The target is a Peptidase inhibitor family I36 protein from Pseudonocardiaceae.

Target sequence: MAATATAVAAVALAWAPANAASAGGTTCLLLAGGGARCTADNAEAERIAAANTHVVTVWENPGYTGVGIQYFKPGGGCTAESDFSPADYGFDIPLLNGARWVSSVRKVDTGHCNWVLVGPSGGRSTEVEGDWPRLSELGDGWDNRAVRILVD

Starting binder, a 71-residue minibinder: MSMALAIMAYQSLKYGLDFELRERDDVQVVRVDTTDRSALEDIVRALEANGLEIVALDPDGTIRFRPRRRR

Here is the predicted structure of the unmutated complex.
Amino acid sequence: MAATATAVAAVALAWAPANAASAGGTTCLLLAGGGARCTADNAEAERIAAANTHVVTVWENPGYTGVGIQYFKPGGGCTAESDFSPADYGFDIPLLNGARWVSSVRKVDTGHCNWVLVGPSGGRSTEVEGDWPRLSELGDGWDNRAVRILVD
Amino acid sequence: MSMALAIMAYQSLKYGLDFELRERDDVQVVRVDTTDRSALEDIVRALEANGLEIVALDPDGTIRFRPRRRR
């Protein structure tokens, strides 16, 4: 009996998709001292997810589909306080084919991290705890807009 | 630093590549797990296009770079 099915941090299993149809995704483990080790390999992404704390995942499409970038860290999560001054983590969001693209955000509720999006002019979304499946419905509309996500 | 990670994450998505990015003082070092020289050249171009100066590209796929100084 394969034990891998029981490690259902849904994030890791969501990264085992059909390779031909999707652009796939990248999973990054943040490193002590700065930097990150990132992989496009699903087996390694599952090992990262199983051994580390989820920080945040940004997704191309509403409903947590399409291209995704997921971030994990060793150790525990954020503080329960979400003051964002400064945030515990900040990630610039790269362009995809020259465009902004993030349309949903997933945060497994471990480690008490909340998140905020930052727009091109520096404006910030409202703070969110957990998942948000459709960024067009966040505040005054955040679909395909964010240039950075902060996690605290 | 966060710009470098964003660039490399995009390249990882595009080429299906693994990489490790580290920062040491004023130099960033990325080790890209590929033997595809055209992918490495594209990565170099992307870093340069985004304001990073290439210090070295080693035969093993290690790229050293830093923010470009205007002077």

Nothing here has been measured: the structures are computed, and each effect on binding is a call based on how well a structure prediction model rated the interface.

## L13->A, R24->E and A49->E

With L13->A, R24->E and A49->E together, the predicted affinity of the binder for the target rises. L13 sits on the binder's first helix, where it packs against the target's G25, T26, V67 and I69. The smaller A13 keeps only G25 and T26, though Y10, one turn earlier, now reaches V67. On the second helix, A49 touches nothing, while E49 packs along the target's L95, L96 and N97 and hydrogen-bonds to the backbone of N97 and G98. R24, on the first strand, has no steady contact before or after. The new polar contacts of E49 may outweigh what L13 gives up, but the three edits arrive together and can't be credited separately. All three carry forward into the working design.

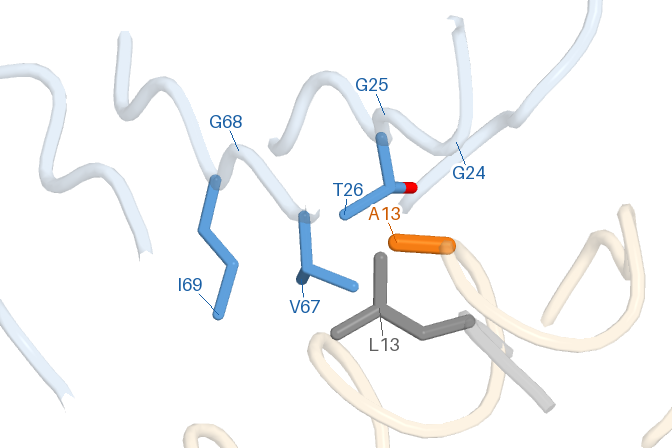
Close-up of L13->A, with the old side chain in gray, the new one in orange and target residues G24, G25, T26, V67, G68 and I69 in blue. Dashes in these pictures mark polar contacts in a single prediction; the text follows the consensus of the predictions, so the two can differ.

## M3->R, R22->H and N50->F

Predicted affinity of the binder for the target following M3->R, R22->H and N50->F, with the working design as reference, decreases sharply. M3, near the start of helix 1, packs on the target's D92 and P94 and hydrogen-bonds to D92 through its own backbone. R3 keeps only a faint contact with D92, even though their charges are opposite. On helix 2, N50 packs on P94 and L95 and its side chain hydrogen-bonds to the backbone of L95; F50 has no steady contact at all. Phenylalanine can't make that side-chain hydrogen bond, which probably contributes. R22 only grazes G35, and so does H22. The working design stays as it was.

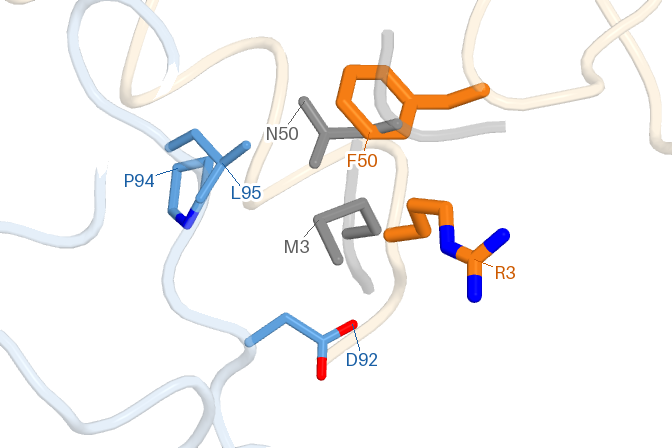
Close-up of M3->R and N50->F, with target residues D92, P94 and L95.

## I7->V

My guess is that I7->V strengthens binding, going by the prediction. This is a single edit, so the modelled gain belongs to it alone. I7 lies on helix 1 and packs on the target's P94. V7, one carbon smaller and still greasy, packs on P94 too. The contacts look the same on both sides, so they don't explain the improvement; a slightly better fit against the proline is possible, but no more than that. V7 joins the working design.

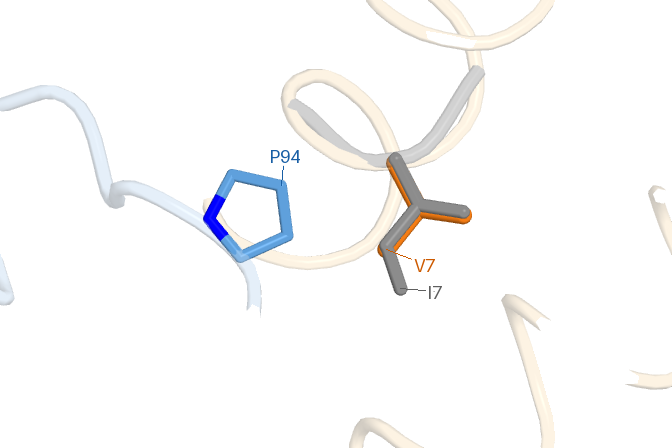
Close-up of I7->V, with target residue P94.

## S2->T, A13->G and E20->G

Probably, S2->T, A13->G and E20->G leave the binder binding the target far less tightly, according to the model. S2 sits at the very start of helix 1 and only brushes the target's D92. A13, further along that helix, packs on G25 and T26. E20, on the first strand, lightly touches L31, A36 and R37. The model doesn't settle on a placement for this mutant, so there are no new contacts to compare. Glycine has no side chain and makes a backbone more flexible, so two glycines may loosen both the helix and the strand. Which edit matters most is unknown, and none is kept.

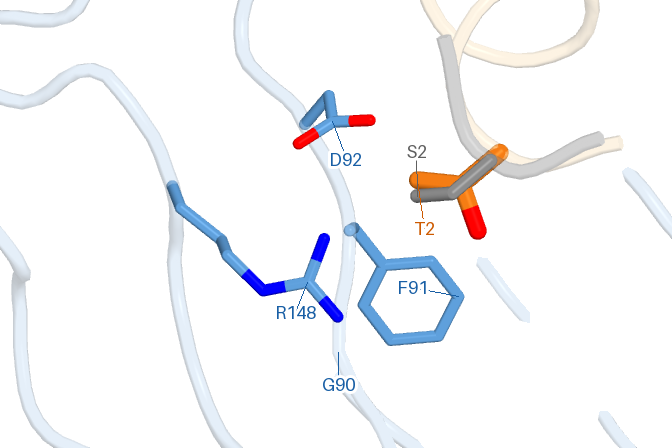
Close-up of S2->T, with the mutant laid onto the earlier design's pose and target residues G90, F91, D92 and R148.

## L5->D, V7->A and N50->D

If L5->D, V7->A and N50->D are introduced into the binder, binding to the target is predicted to weaken severely. L5 and V7 are both on helix 1: L5 packs on the target's A36 and Y71, and V7 on P94. N50, on helix 2, packs on P94 and L95 and hydrogen-bonds to the backbone of L95. With all three changed, the predicted complex has no dependable arrangement. Putting a charged aspartate where leucine meets A36 and Y71 is a likely problem, since charge sits poorly against greasy surface. The trio can't be untangled, and the working design is unchanged.

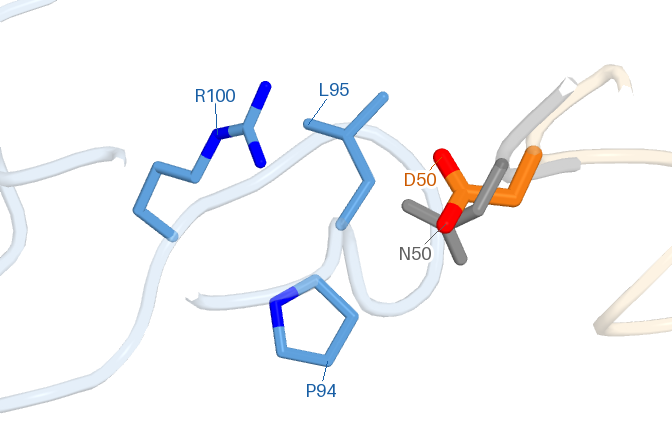
Close-up of N50->D, with the mutant laid onto the earlier design's pose and target residues P94, L95 and R100.

## M3->F, D18->N and N50->D

The predicted change in binding for M3->F, D18->N and N50->D is a large decrease. M3 packs on the target's D92 and P94 and hydrogen-bonds to D92 through its backbone. D18, in the loop between helix 1 and the first strand, hydrogen-bonds to T39 and, through its side chain, to the backbone of A40. N50 has its own hydrogen bond to the backbone of L95. Once these change, the model can't place the binder with any certainty. D18->N removes a negative charge and N50->D adds one, so the polar contacts at both sites may be disturbed. No single edit can be blamed, and none carries forward.

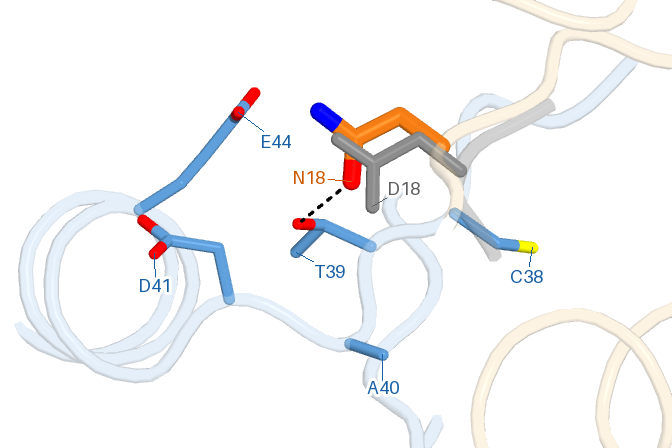
Close-up of D18->N, with target residues C38, T39, A40, D41 and E44.

## A13->N, L17->I and F19->Y

With A13->N, L17->I and F19->Y, the predicted affinity of the binder for the target falls steeply. A13 packs on the target's G25 and T26 from helix 1. L17, in the loop, makes only light contact with C38 and A40. F19, on the first strand, packs on C38 and pairs with it backbone to backbone. The mutant gives no trustworthy pose, so the fate of these contacts is unknown. Asparagine is bulkier and more polar than alanine, which may not suit the spot by G25 and T26. The three edits share the blame, and the working design holds.

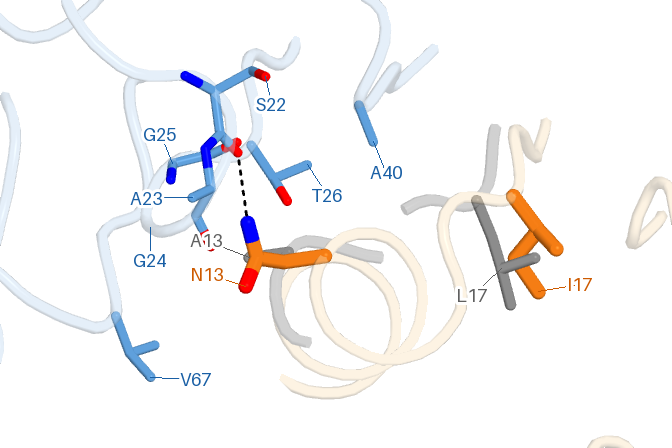
Close-up of A13->N and L17->I, with target residues S22, A23, G24, G25, T26, A40 and V67.

## F19->L

Affinity of the binder for the target following F19->L, with the working design as reference, is predicted to be maintained. F19 sits on the first strand, packing on the target's C38 and forming a backbone-to-backbone hydrogen bond with it. L19 does both as well. The edit swaps an aromatic ring for a branched greasy chain, so the position seems to need a hydrophobic side chain more than a ring. With no predicted gain, F19 remains in the working design.

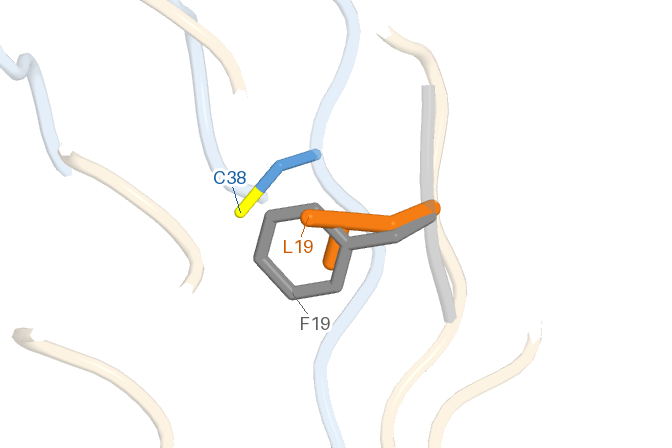
Close-up of F19->L, with target residue C38.

## Y10->F, A13->Q and D18->V

My guess is that Y10->F, A13->Q and D18->V together weaken binding badly, again on the model's word. Y10, in the middle of helix 1, packs on the target's V67, L96 and W101. A13 packs on G25 and T26, and D18 holds T39 and the backbone of A40 with hydrogen bonds. The mutant has no reliable predicted pose. Valine can't make side-chain hydrogen bonds, so D18->V must give up D18's, and that may be a large part of the loss. Y10->F and A13->Q could contribute too. All three are dropped.

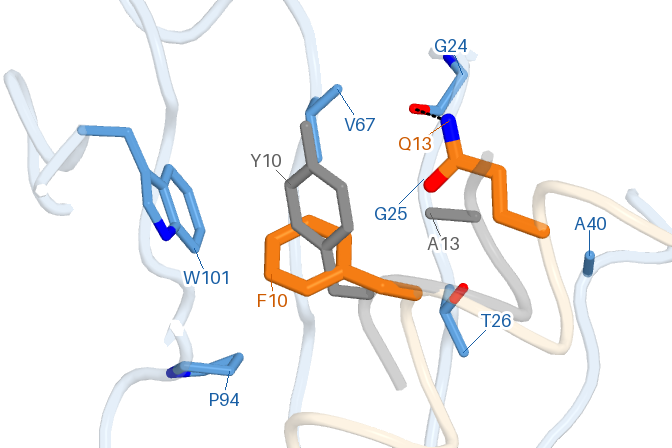
Close-up of Y10->F and A13->Q, with target residues G24, G25, T26, A40, V67, P94 and W101.

## A13->N, L17->M and L21->I

Probably, A13->N, L17->M and L21->I leave the binder binding the target much less tightly, as modelled. This time the pose can be read. N13 no longer packs on the target's G25 and T26, though its backbone hydrogen-bonds to T26. M17 keeps a light touch on A40 but not on C38. I21, on the first strand, keeps its backbone pairing with A36 and packs on it as well. Elsewhere, M3 picks up I93 and A9 gains a backbone hydrogen bond to T26, while A6 loses D92, Y10 loses W101 and S12 loses its hydrogen bond to T26. The larger, polar N13 may push helix 1 out of its best position. The working design stands.

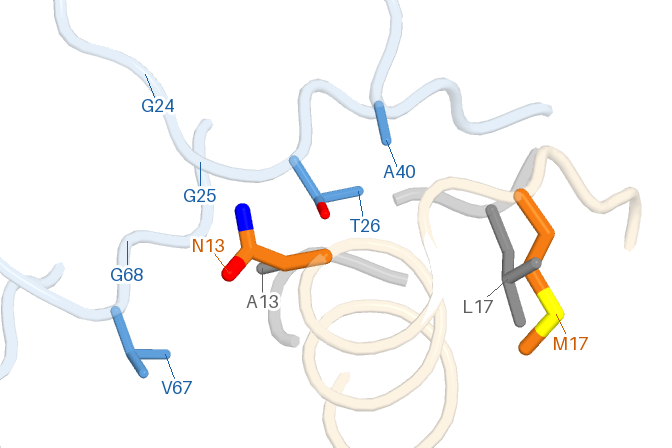
Close-up of A13->N and L17->M, with target residues G24, G25, T26, A40, V67 and G68.

## A6->L, Y10->L and E20->A

If A6->L, Y10->L and E20->A are introduced into the binder, binding to the target is expected to weaken greatly. A6 is a small residue on helix 1, packed on the target's D92 and P94. Y10, one turn on, packs on V67, L96 and W101. E20, on the strand, has only light contact with L31, A36 and R37. The model finds no convincing placement for the mutant. Leucine is larger than alanine and may crowd the space at D92 and P94, while Y10->L takes away an aromatic ring beside W101. Nothing here separates the effects of the three, and none is adopted.

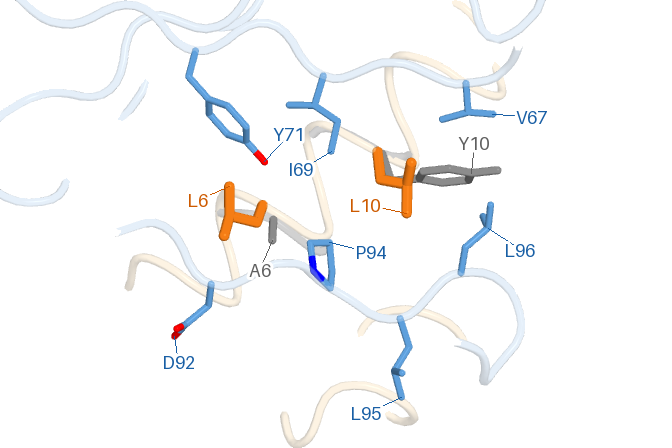
Close-up of A6->L and Y10->L, with target residues V67, I69, Y71, D92, P94, L95 and L96.

## L5->Y, L17->M and N50->H

For L5->Y, L17->M and N50->H, the predicted change in binding is again a large decrease. L5 packs on the target's A36 and Y71, L17 brushes C38 and A40, and N50 packs on P94 and L95 while hydrogen-bonding to the backbone of L95. No stable answer emerges for where the mutant sits. Tyrosine is much bulkier than leucine and carries a polar hydroxyl, so it may fit badly beside A36. That is only one candidate among three edits, and the working design keeps its original residues.

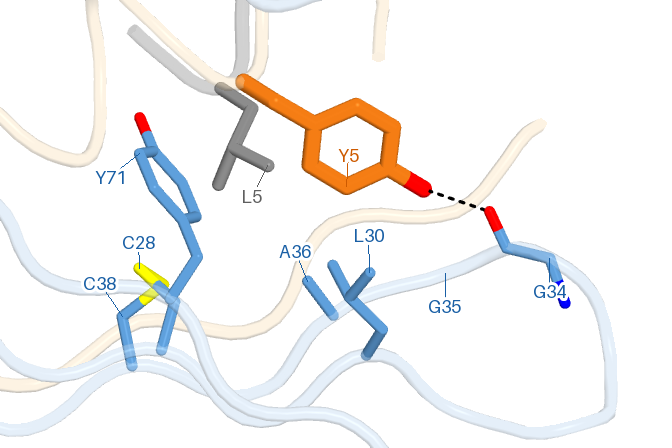
Close-up of L5->Y, with target residues C28, L30, G34, G35, A36, C38 and Y71.

## R45->A

With R45->A, the predicted affinity of the binder for the target stays about where it was. R45 is on helix 2 and has no steady contact with the target; neither does A45. Removing a long, positively charged side chain that isn't touching the target would be expected to matter little, and that is what the model shows. The edit isn't carried forward.

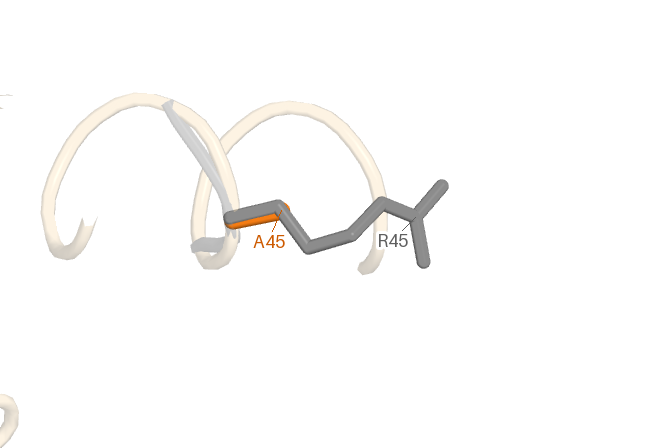
Close-up of R45->A, with no target residue close enough to be drawn.

## Y10->F, F19->Y and R22->Q

Affinity of the binder for the target following Y10->F, F19->Y and R22->Q, with the working design as reference, is predicted to decrease heavily. Y10 packs on the target's V67, L96 and W101; F19 packs on C38 and pairs with its backbone; R22, on the same strand, barely reaches G35. The mutant has no pose worth reading. The first two edits take a hydroxyl off one ring and add one to another, so the added polarity at C38 or the lost polarity at position 10 may matter. The contacts can't say which, and the working design is unchanged.

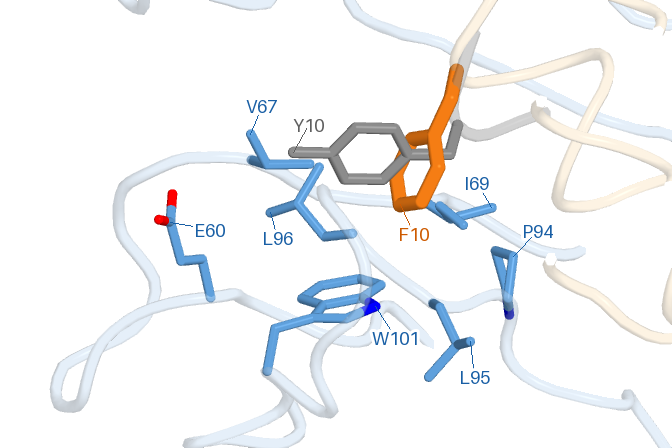
Close-up of Y10->F, with target residues E60, V67, I69, P94, L95, L96 and W101.

## Y10->F, E49->K and N50->E

My guess is that Y10->F, E49->K and N50->E weaken binding a great deal, as the model has it. F10 still packs on the target's L96 but no longer on V67 or W101. E49, which packs on L95, L96 and N97 and hydrogen-bonds to the backbone of N97 and G98, becomes a lysine with no steady contact. E50 only grazes P94 and L95, without N50's hydrogen bond to the backbone of L95, and V7 loses P94. Reversing the charge at 49 probably hurts, but the edits fall together. None is kept.

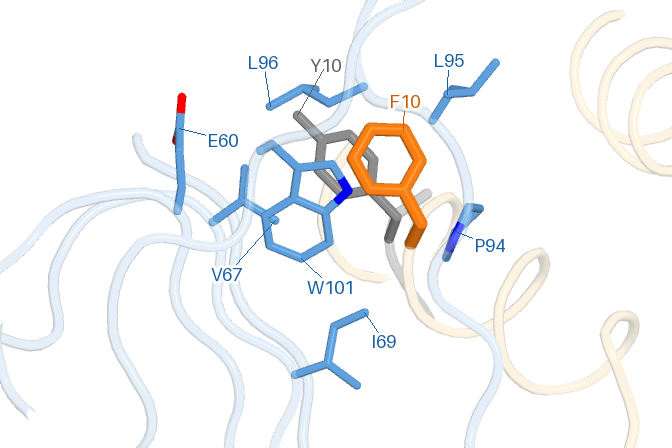
Close-up of Y10->F, with target residues E60, V67, I69, P94, L95, L96 and W101.

## N50->W

Probably, N50->W leaves the binder binding the target less tightly, by the model's reckoning. The edit stands alone, so the loss is its own. N50 packs on the target's P94 and L95 and hydrogen-bonds to the backbone of L95. W50 keeps only P94. Its neighbors suffer as well: V7 loses P94, and E49 loses L95 and its hydrogen bond to the backbone of N97. Tryptophan's bulk likely disturbs this patch while giving up asparagine's hydrogen bond. N50 stays.

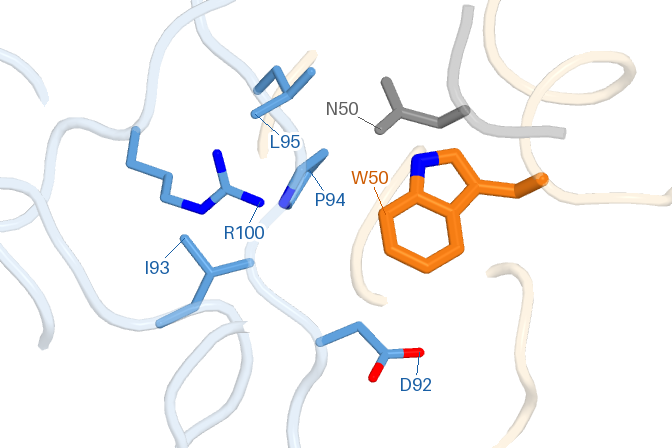
Close-up of N50->W, with target residues D92, I93, P94, L95 and R100.

## The best design

The best-ranked design is the starting binder with L13->A, R24->E, A49->E and I7->V, and it is predicted to bind better than the start.

Final binder sequence: MSMALAVMAYQSAKYGLDFELREEDDVQVVRVDTTDRSALEDIVRALEENGLEIVALDPDGTIRFRPRRRR

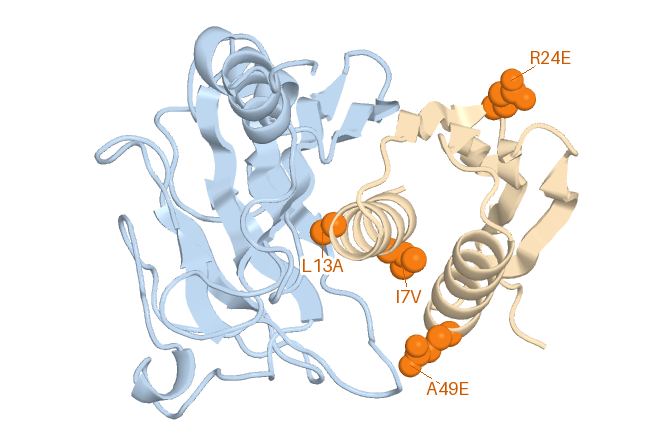
The whole final complex, with the target in pale blue, the binder in pale orange and the side chains that differ from the start as orange spheres.

## What this target wants from a binder

The predictions favor a first helix with small or greasy residues facing the target. Position 7 is the clearest case: valine against P94 outranks isoleucine on its own. Leucine at 5 suits A36 and Y71, and alanine at 6 suits D92 and P94; the replacements tried there all fail, but always in company. Alanine at 13 belongs to an improved mutant, while glycine, asparagine and glutamine there appear only in losing groups. Tyrosine at 10 is worth keeping beside V67, L96 and W101, with the same doubt.

In the loop and first strand, the predictions favor aspartate at 18, for its hydrogen bonds to T39 and the backbone of A40, though its replacements were only tried alongside other edits. They also favor a hydrophobic residue at 19 against C38, where phenylalanine and leucine do equally well.

On the second helix, asparagine at 50 has the firmest support: tryptophan alone weakens predicted binding, and every other replacement sits in a mutant that does worse. Glutamate at 49 looks like a good partner, reaching the backbone of N97 and G98. What to avoid is bulk or lost hydrogen bonding at 50, and, more tentatively, charge at 5 and large or polar side chains at 13. Position 45, away from the target, seems free to change.